Reading antibody mutations against ribosomal protein uS17

The target is bacterial uS17, a protein of the small ribosomal subunit. The binder, an antibody Fv, faces a patch of strands and neighboring loops where nonpolar side chains mix with charges of both signs.

Target sequence: MTAEISSKLHHRVIGIVVSHKPQKTAVVKVVNQIVHPKYKKRYTIYSKYSAHDPNNICKEGDKVEIIPSKPFSKTKRFAVVRVIE

Starting antibody: VH: DVQLQESGPSLVKPSQTLSLTCSVTGDPSALFQWSWIRKFPGNRLEYMGYVNLYGYIEYNPSLKSRISITRDTSKNQYYLDLNSVTTEDTATYYCANLARSYWGQGTLVTVSA VL: DIVLTQSPATLSVTPGNSVSLSCRASQSVQDFLHWYQQKSHESPRLLIKAASTLMSGIPSRFSGSGSGTDFTLSINSVETEDFGMYFCQQPLFSPTTFGGGTKLEIK

The predicted pose of the binder on its target:
Amino acid sequence: MTAEISSKLHHRVIGIVVSHKPQKTAVVKVVNQIVHPKYKKRYTIYSKYSAHDPNNICKEGDKVEIIPSKPFSKTKRFAVVRVIE
Amino acid sequence: DVQLQESGPSLVKPSQTLSLTCSVTGDPSALFQWSWIRKFPGNRLEYMGYVNLYGYIEYNPSLKSRISITRDTSKNQYYLDLNSVTTEDTATYYCANLARSYWGQGTLVTVSA
Amino acid sequence: DIVLTQSPATLSVTPGNSVSLSCRASQSVQDFLHWYQQKSHESPRLLIKAASTLMSGIPSRFSGSGSGTDFTLSINSVETEDFGMYFCQQPLFSPTTFGGGTKLEIK
């Protein structure tokens, strides 16, 4: 119930698990392409997020969906909600 | 090695609630989420929604007012309720883990007076 | 919702010939496109994940290609066991969607 309620208003982000060295934490790399409004050239931006994975289900290489959650630490502010592939 | 099995009534009357159970056996310890998908008589597949290991739920917006997916992790069972059914809900219903491609065998539910 | 349009709806082929099945997405799904086979009275079986990755146990005559919005499933030298329905699926956007299917049948 509680997790169901908290998911209704959050943005979803898709990325690839690049590390699971910390227990219960998946480090997820998100790749975004942005078109510069002035130069019309595509730029690639890489972001890494620490996402909560309390049962250590994720493996490196998994494509996952993460959502913002309450902070677990200064850097762990996301949770894994779905393994895509 | 994981097996999924759908169970429930094969005939439901219009306006009633269609209720199905997905039972998971074998070693599901690496599985994180369970989805319901249905196939209509014309071979159209419709994703209905999923529930994950932590109770996070997402529904197809087309069904949002009528669908409920719940779980009992102690029994490794996952449930589908579809309220206020009509004959257009006649379909074969599958439970699945889409990420790892485990599918139940499917159960045909006919909605008829 | 992301619409996946499969063509043709029905494809008649003589065993031994090769075929290609098309799936088009209404907006880019990157490489997040899966191909399923479903034979009569069976559950769907995943053939190709992520546009081009052949699943273990699937014959090498199956292959997938494409990215973005245009995807193709190819079957070299169709065998009698290959007849049935083929569906594409995108897992990237919520809700997950399936294509309308292509029926592969004997000519």
């Amino acid at each position: 119930m509680t997790a169901e309620i908290s998911s209704k208003l959050h943005h979803r982000v898709i990325g690839i698990v690049v590390s699971h060295k910390p227990q219960k934490t998946a480090v997820v790399k998100v790749v975004n392409q942005i078109v510069h409004p002035k130069y019309k050239k595509r730029y690639t931006i890489y972001s890494k997020y620490s996402a909560h994975d309390p049962n250590n289900i994720c493996k490196e290489g998994d494509k996952v969906e993460i959502i913002p959650s309450k902070p677990f630490s200064k850097t762990k502010r996301f949770a894994v909600v779905r393994v895509i592939e | 090695d994981v097996q999924l099995q759908e169970s429930g009534p094969s005939l439901v009357k219009p306006s009633q609630t269609l209720s199905l159970t997905c039972s998971v056996t074998g070693d599901p310890s690496a599985l994180f989420q369970w989805s319901w998908i249905r196939k209509f008589p014309g071979n159209r597949l419709e994703y209905m929604g999923y529930v994950n290991l932590y109770g996070y739920i997402e529904y197809n917006p087309s069904l949002k007012s009528r669908i409920s997916i719940t779980r009992d992790t102690s029994k490794n069972q996952y449930y589908l309720d579809l309220n206020s059914v009509t004959t257009e809900d006649t379909a074969t219903y599958y439970c699945a883990n889409l990420a790892r491609s485990y599918w139940g065998q499917g159960t045909l539910v006919t909605v008829s007076a | 919702d992301i619409v996946l349009t499969q063509s043709p709806a029905t494809l008649s082929v003589t065993p031994g010939n090769s075929v290609s099945l098309s799936c088009r997405a209404s907006q880019s799904v990157q490489d997040f496109l899966h191909w399923y086979q479903q034979k009569s009275h069976e559950s769907p079986r995943l053939l190709i994940k992520a546009a081009s990755t052949l699943m273990s146990g699937i014959p090498s005559r199956f292959s997938g290609s494409g990215s973005g919005t245009d995807f193709t499933l190819s079957i070299n030298s169709v065998e009698t066991e290959d007849f049935g329905m083929y569906f594409c699926q995108q897992p990237l956007f919520s809700p997950t969607t399936f294509g309308g299917g292509t029926k592969l049948e004997i000519k």

The prefixes H: and L: mark the antibody's heavy and light chains, each numbered sequentially, and unprefixed residues belong to the target. All structures and binding changes here are computed by a model, not measured. Each variant is compared with the baseline, the best design so far, and its mutations carry forward only if it becomes the new baseline.

1. Problem: What does H:F32E, in CDR-H1, do to the starting design? Solution: Predicted binding is about the same, so the baseline stays. Phenylalanine lies against I57, V80, V81, R82 and V83, while glutamate reaches only I57 and V83. The pose shifts, and hydrogen bonds from H:Y50 to the V81 backbone and from the L:P91 backbone to R82 disappear. The contacts do not explain why these losses cost so little.

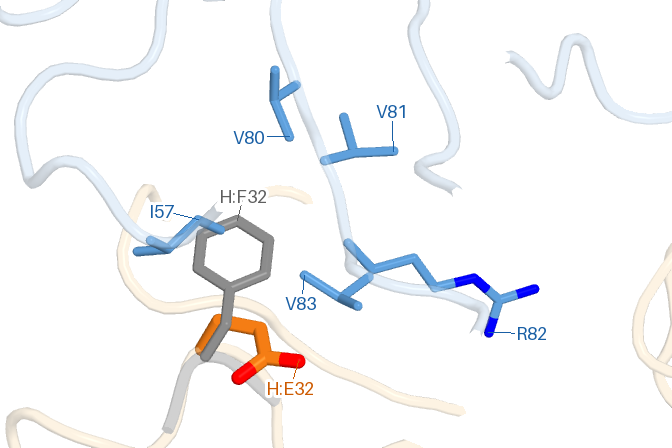
H:F32E is shown near I57 and V80 through V83, with the old side chain gray, the new one orange and target residues blue. Dashes in these pictures mark polar contacts in a single prediction; the description keeps to bonds found in a majority of the models.

2. Problem: How does H:Q33D, also in CDR-H1, fare? Solution: It is predicted to bind better and becomes the baseline. Glutamine rests against R82 and hydrogen-bonds to the V83 backbone, whereas the shorter aspartate only grazes both. Contacts also fall away at H:F32, H:Y50 and H:L53. A negative charge near R82 may help, but no salt bridge appears, so the contacts leave the gain unexplained.

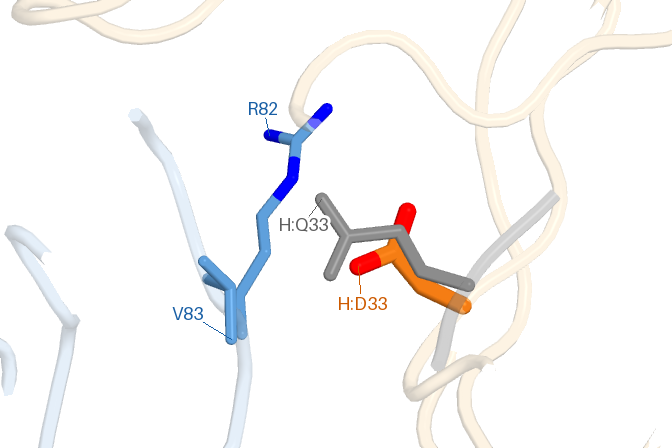
H:Q33D is shown with R82 and V83.

3. Problem: What follows from H:S35F, at the end of CDR-H1? Solution: The mutation is computed to be unfavorable and is dropped. Serine has no steady target contact. Phenylalanine reaches R82, and H:Y56 gains contact with I67. Added contact is evidently not enough, perhaps because the ring crowds its surroundings.

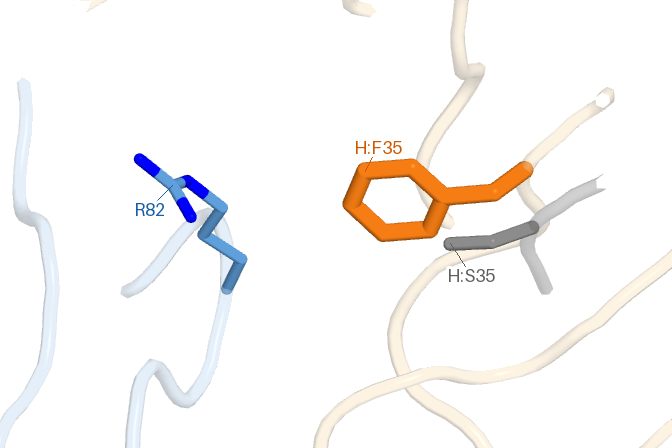
H:S35F is shown with R82.

4. Problem: What happens with H:S29I/H:Y54D, spanning CDR-H1 and CDR-H2? Solution: This variant is predicted to bind far more weakly and is set aside. In the baseline, H:S29 brushes N55 and I57, while H:Y54 leans on P54 and hydrogen-bonds to the V80 backbone. The model cannot place the variant reliably, and this pair alone cannot show which mutation is responsible.

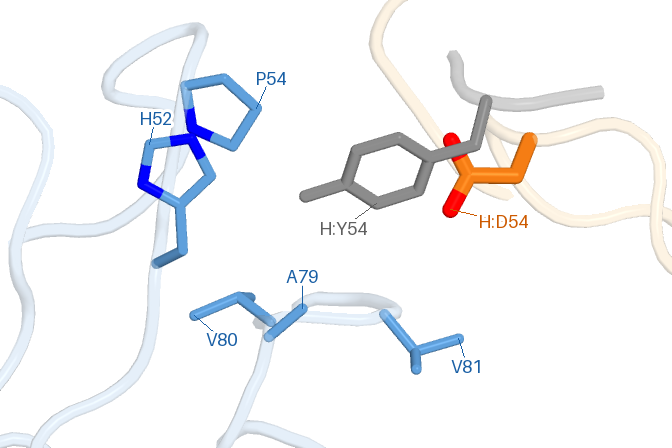
H:Y54D is shown with H52, P54, A79, V80 and V81.

5. Problem: How does L:F32R, in CDR-L1, affect the design? Solution: Predicted binding is much worse, and the baseline holds. The ring contacts I14, K63, I84 and E85, but arginine yields no dependable pose. Although it could in principle pair with E85, a positive charge probably suits the two isoleucines and K63 poorly.

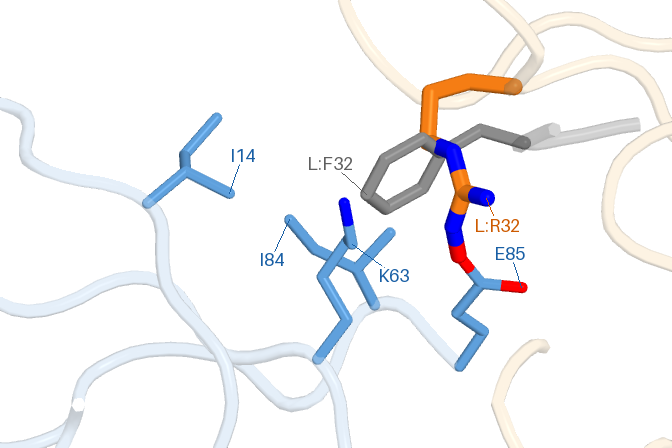
L:F32R is shown with I14, K63, I84 and E85.

6. Problem: What is the effect of H:F32I? Solution: Predicted binding is essentially unchanged, as is the baseline. Phenylalanine here touches D53, I57, V80, V81 and V83. Isoleucine keeps I57 and V80 and adds R82, suggesting that a smaller nonpolar group suffices in this background.

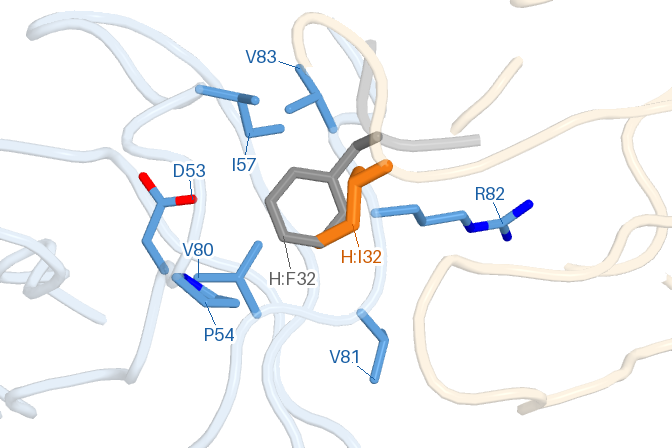
H:F32I is shown with D53, P54, I57 and V80 through V83.

7. Problem: How does H:F32L compare with the baseline? Solution: The two are computed to be about level, so phenylalanine stays. Leucine contacts I57, V80, V81 and R82 but gives up D53 and V83. H:D33 gains a salt bridge to R82 and H:Y56 meets V81, which may offset the smaller side chain.

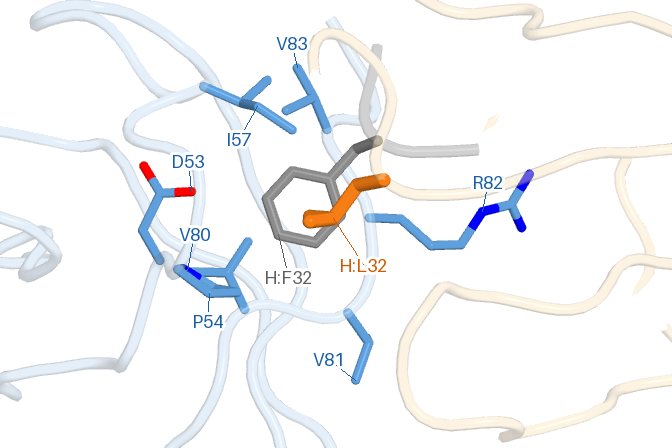
H:F32L is shown with D53, P54, I57 and V80 through V83.

8. Problem: What comes of H:N52V/L:F32Q, in CDR-H2 and CDR-L1? Solution: The pair is computed to be strongly unfavorable and is discarded. Valine lacks the amide with which H:N52 hydrogen-bonds to the V81 backbone, and glutamine puts a polar group where L:F32 meets I14 and I84. Either could matter, and no trustworthy pose emerges.

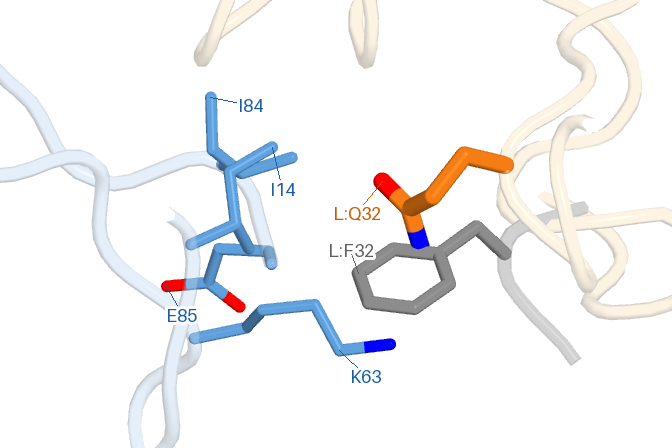
L:F32Q is shown with I14, K63, I84 and E85.

9. Problem: What does H:S29I do alone? Solution: It is predicted to bind far worse, leaving the baseline in place. Serine only skims N55 and I57, yet isoleucine leaves the complex without a reliable pose. The larger side chain may crowd the target or reshape CDR-H1. This mutation could account for variant 4 by itself, so that result says little about H:Y54D.

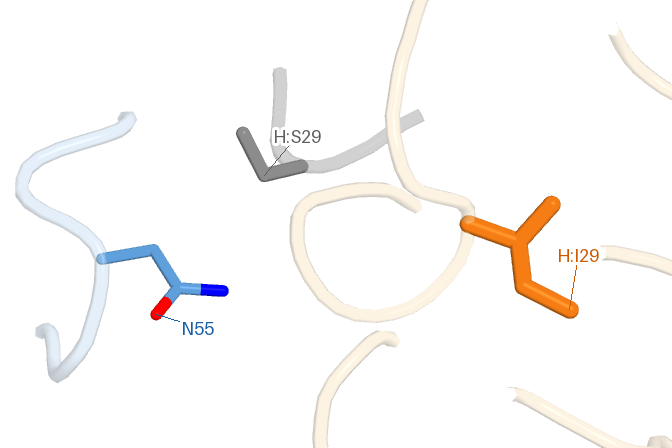
H:S29I is shown near N55, with the variant superimposed on the earlier design's pose.

10. Problem: How does H:F32N/H:R100L, in CDR-H1 and CDR-H3, turn out? Solution: Much weaker binding is predicted, and neither mutation is kept. H:R100 forms a salt bridge with D62 and a hydrogen bond to the I57 backbone, though it sits near the like-charged K59. Leucine can make neither bond, and asparagine replaces a ring on a largely nonpolar patch. The pose is uncertain, and the two effects cannot be separated.

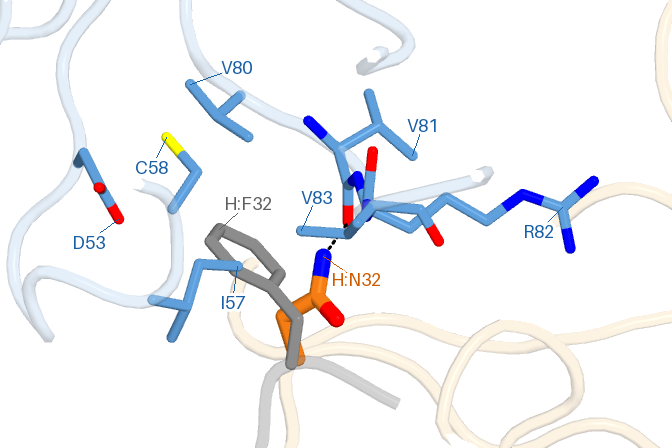
H:F32N is shown with D53, I57, C58 and V80 through V83.

11. Problem: What is the result of H:S29L? Solution: It is computed to be highly unfavorable, so serine remains. Its light contact with N55 and I57 gives way to an unresolved pose. Leucine and isoleucine branch differently yet fare alike, suggesting that bulk or nonpolar character is the trouble.

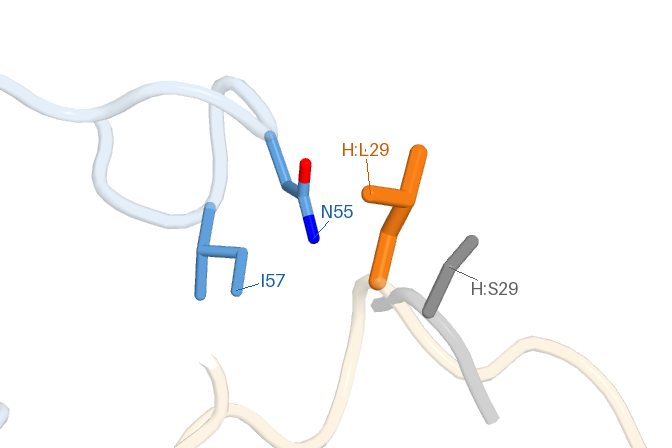
H:S29L is shown with N55 and I57.

12. Problem: What does H:A30N/H:L53H, in CDR-H1 and CDR-H2, produce? Solution: The variant is predicted to bind far more tightly and becomes the baseline. Leucine touches only P54, while histidine lies against P54, N55 and I57 and hydrogen-bonds to N55. H:N30 grazes I57, as alanine did, and also K59. H:F32 adds C58 and R82, and H:D33 bonds to the V83 backbone. H:R100 loses its bond to I57, but its like-charge encounter with K59 disappears, as does that of L:D31 with E85. A polar ring plausibly suits this mixed loop, though neither mutation can be credited alone.

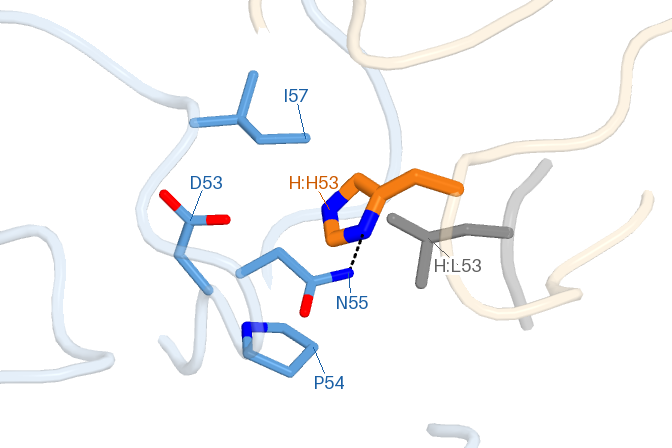
H:L53H is shown with D53, P54, N55 and I57.

13. Problem: What happens with H:D33N/H:Y54N? Solution: Predicted binding is far weaker, and the baseline stands. H:D33 contacts R82 and bonds to the V83 backbone, while H:Y54 covers P54 and V80 and bonds to the V80 backbone. The variant has no reliable pose. Losing the charge, the ring or both could be responsible.

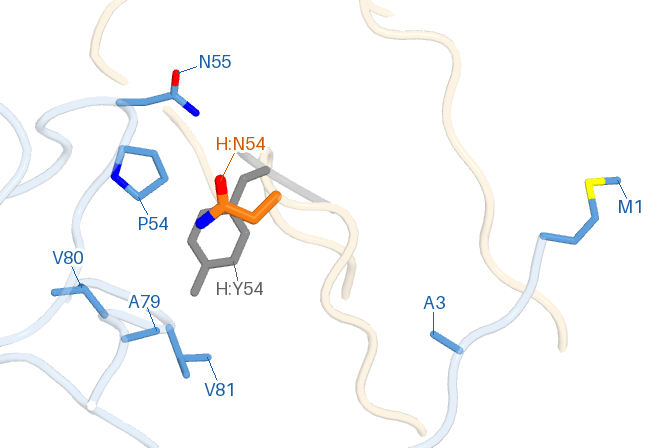
H:Y54N is shown with M1, A3, P54, N55, A79, V80 and V81.

14. Problem: How does H:F32W/H:Y54D fare? Solution: It is predicted to bind much worse and is not retained. Tryptophan may be too large for the site H:F32 fills among I57, C58 and V80 through V83, and aspartate cannot reproduce tyrosine's cover of P54 and V80. With no dependable pose, both explanations remain guesses.

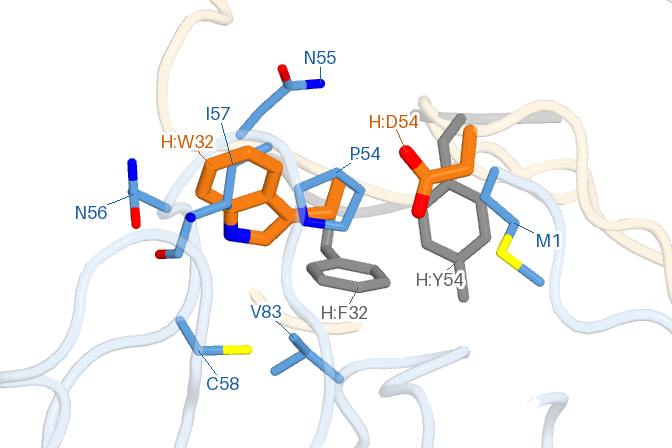
H:F32W/H:Y54D is superimposed on the earlier design's pose, with M1, P54 through C58, and V83 drawn.

15. Problem: What does H:F32I do in the present baseline? Solution: It is now computed to be strongly unfavorable, so phenylalanine stays. Isoleucine keeps I57 and R82 but loses C58, V80, V81 and V83. The bonds from H:D33 and H:Y54 to the target backbone vanish, H:H53 leaves I57, and L:D31 again approaches E85. The same mutation was neutral in variant 6, so the improved interface seems to depend more on the ring.

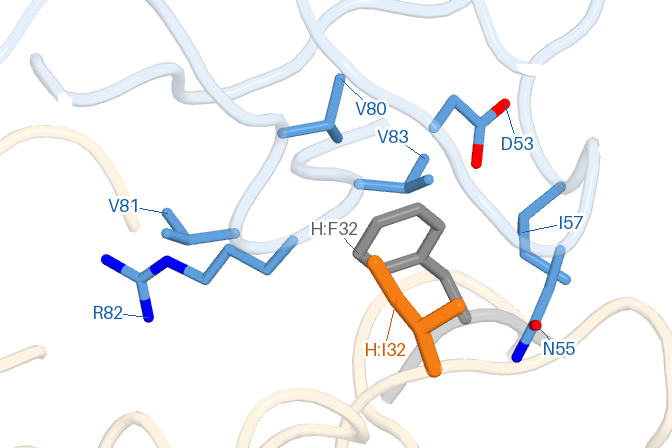
H:F32I is shown with D53, N55, I57 and V80 through V83.

16. Problem: What is the effect of H:F32L/H:H53Y? Solution: Far weaker binding is predicted, and the pair is dropped. Leucine loses C58 and V83. Tyrosine only brushes N55, giving up histidine's hydrogen bond and its contacts with P54 and I57. H:Y54 leaves V80 and bonds to the N55 backbone instead. New contacts of H:A99 with I84 and L:L92 with H11 apparently cannot compensate. Leucine was tolerated only in an earlier background, so either mutation may contribute.

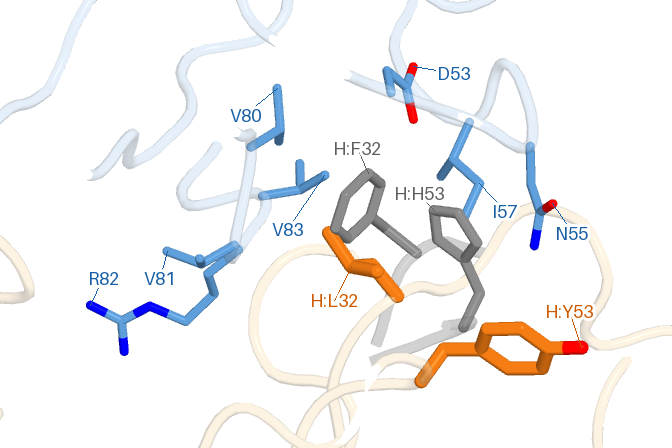
H:F32L/H:H53Y is shown with D53, N55, I57 and V80 through V83.

17. Problem: What follows from L:T96D, in CDR-L3? Solution: The variant is predicted to bind more tightly and takes over as the baseline. Threonine hydrogen-bonds to R82, whereas aspartate forms salt bridges with both R12 and R82. H:Y50 gains a bond to E65, L:I2 reaches L9 and L:L92 meets H11, while H:Y54 loses its nonpolar contact with V80. Pairing one carboxylate with two arginines probably drives the gain.

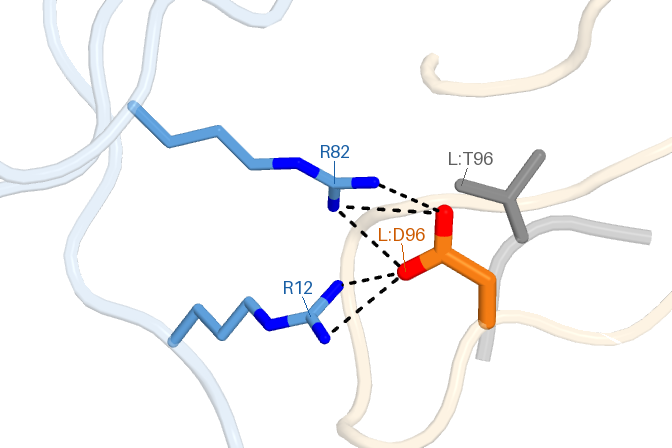
L:T96D is shown with R12 and R82.

18. Problem: How does H:A99I/L:D96W, in CDR-H3 and CDR-L3, perform? Solution: It is predicted to bind worse, so the baseline is kept. Isoleucine extends alanine's V83 contact to I84 and E85, and tryptophan rests against R82 and I84 but forfeits both salt bridges. H:E58 gains a bridge to R82, yet H:D33 loses R82 and V83, H:Y50 loses its bond to E65, and L:D31 nears E85. Lost polar pairings may outweigh the added packing, though the mutations are not separated.

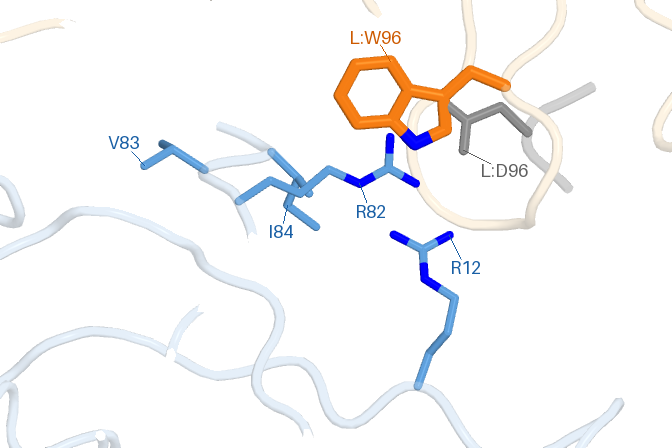
L:D96W is shown with R12, R82, V83 and I84.

The best design overall is variant 17, carrying H:A30N/H:Q33D/H:L53H/L:T96D. It is predicted to bind far better than the start, with a confidently modelled interface.

Final antibody: VH: DVQLQESGPSLVKPSQTLSLTCSVTGDPSNLFDWSWIRKFPGNRLEYMGYVNHYGYIEYNPSLKSRISITRDTSKNQYYLDLNSVTTEDTATYYCANLARSYWGQGTLVTVSA VL: DIVLTQSPATLSVTPGNSVSLSCRASQSVQDFLHWYQQKSHESPRLLIKAASTLMSGIPSRFSGSGSGTDFTLSINSVETEDFGMYFCQQPLFSPDTFGGGTKLEIK

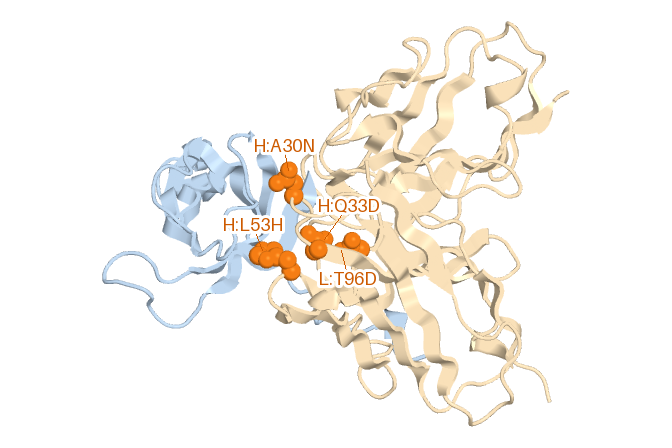
The final complex is shown with the target pale blue, the binder pale orange and the mutated side chains as orange spheres.

The predictions favor acidic side chains near the target's arginines: L:D96 between R12 and R82, and H:D33 beside R82. They also favor phenylalanine at H:32, over I57, C58 and V80 through V83, once the surrounding interface has improved. At the P54 to I57 loop, they favor the hydrogen-bonding ring of H:H53, introduced together with H:N30.

The best model also keeps L:F32 against I14, H:N52 and H:Y54 bonded to the backbone of V81 and V80, and H:R100 paired with D62. Those three heavy-chain positions were changed only in pairs, so their individual importance is uncertain. Salt bridges from H:E58 to R12 and L:D31 to K63, and CDR-L3 contacts along L9 through R12, extend the interface.

The predictions disfavor bulky nonpolar residues at H:29, phenylalanine at H:35 and arginine at L:32. They also caution against trading charge pairs for bulk, or assuming that a mutation tolerated in one baseline will be tolerated in the next.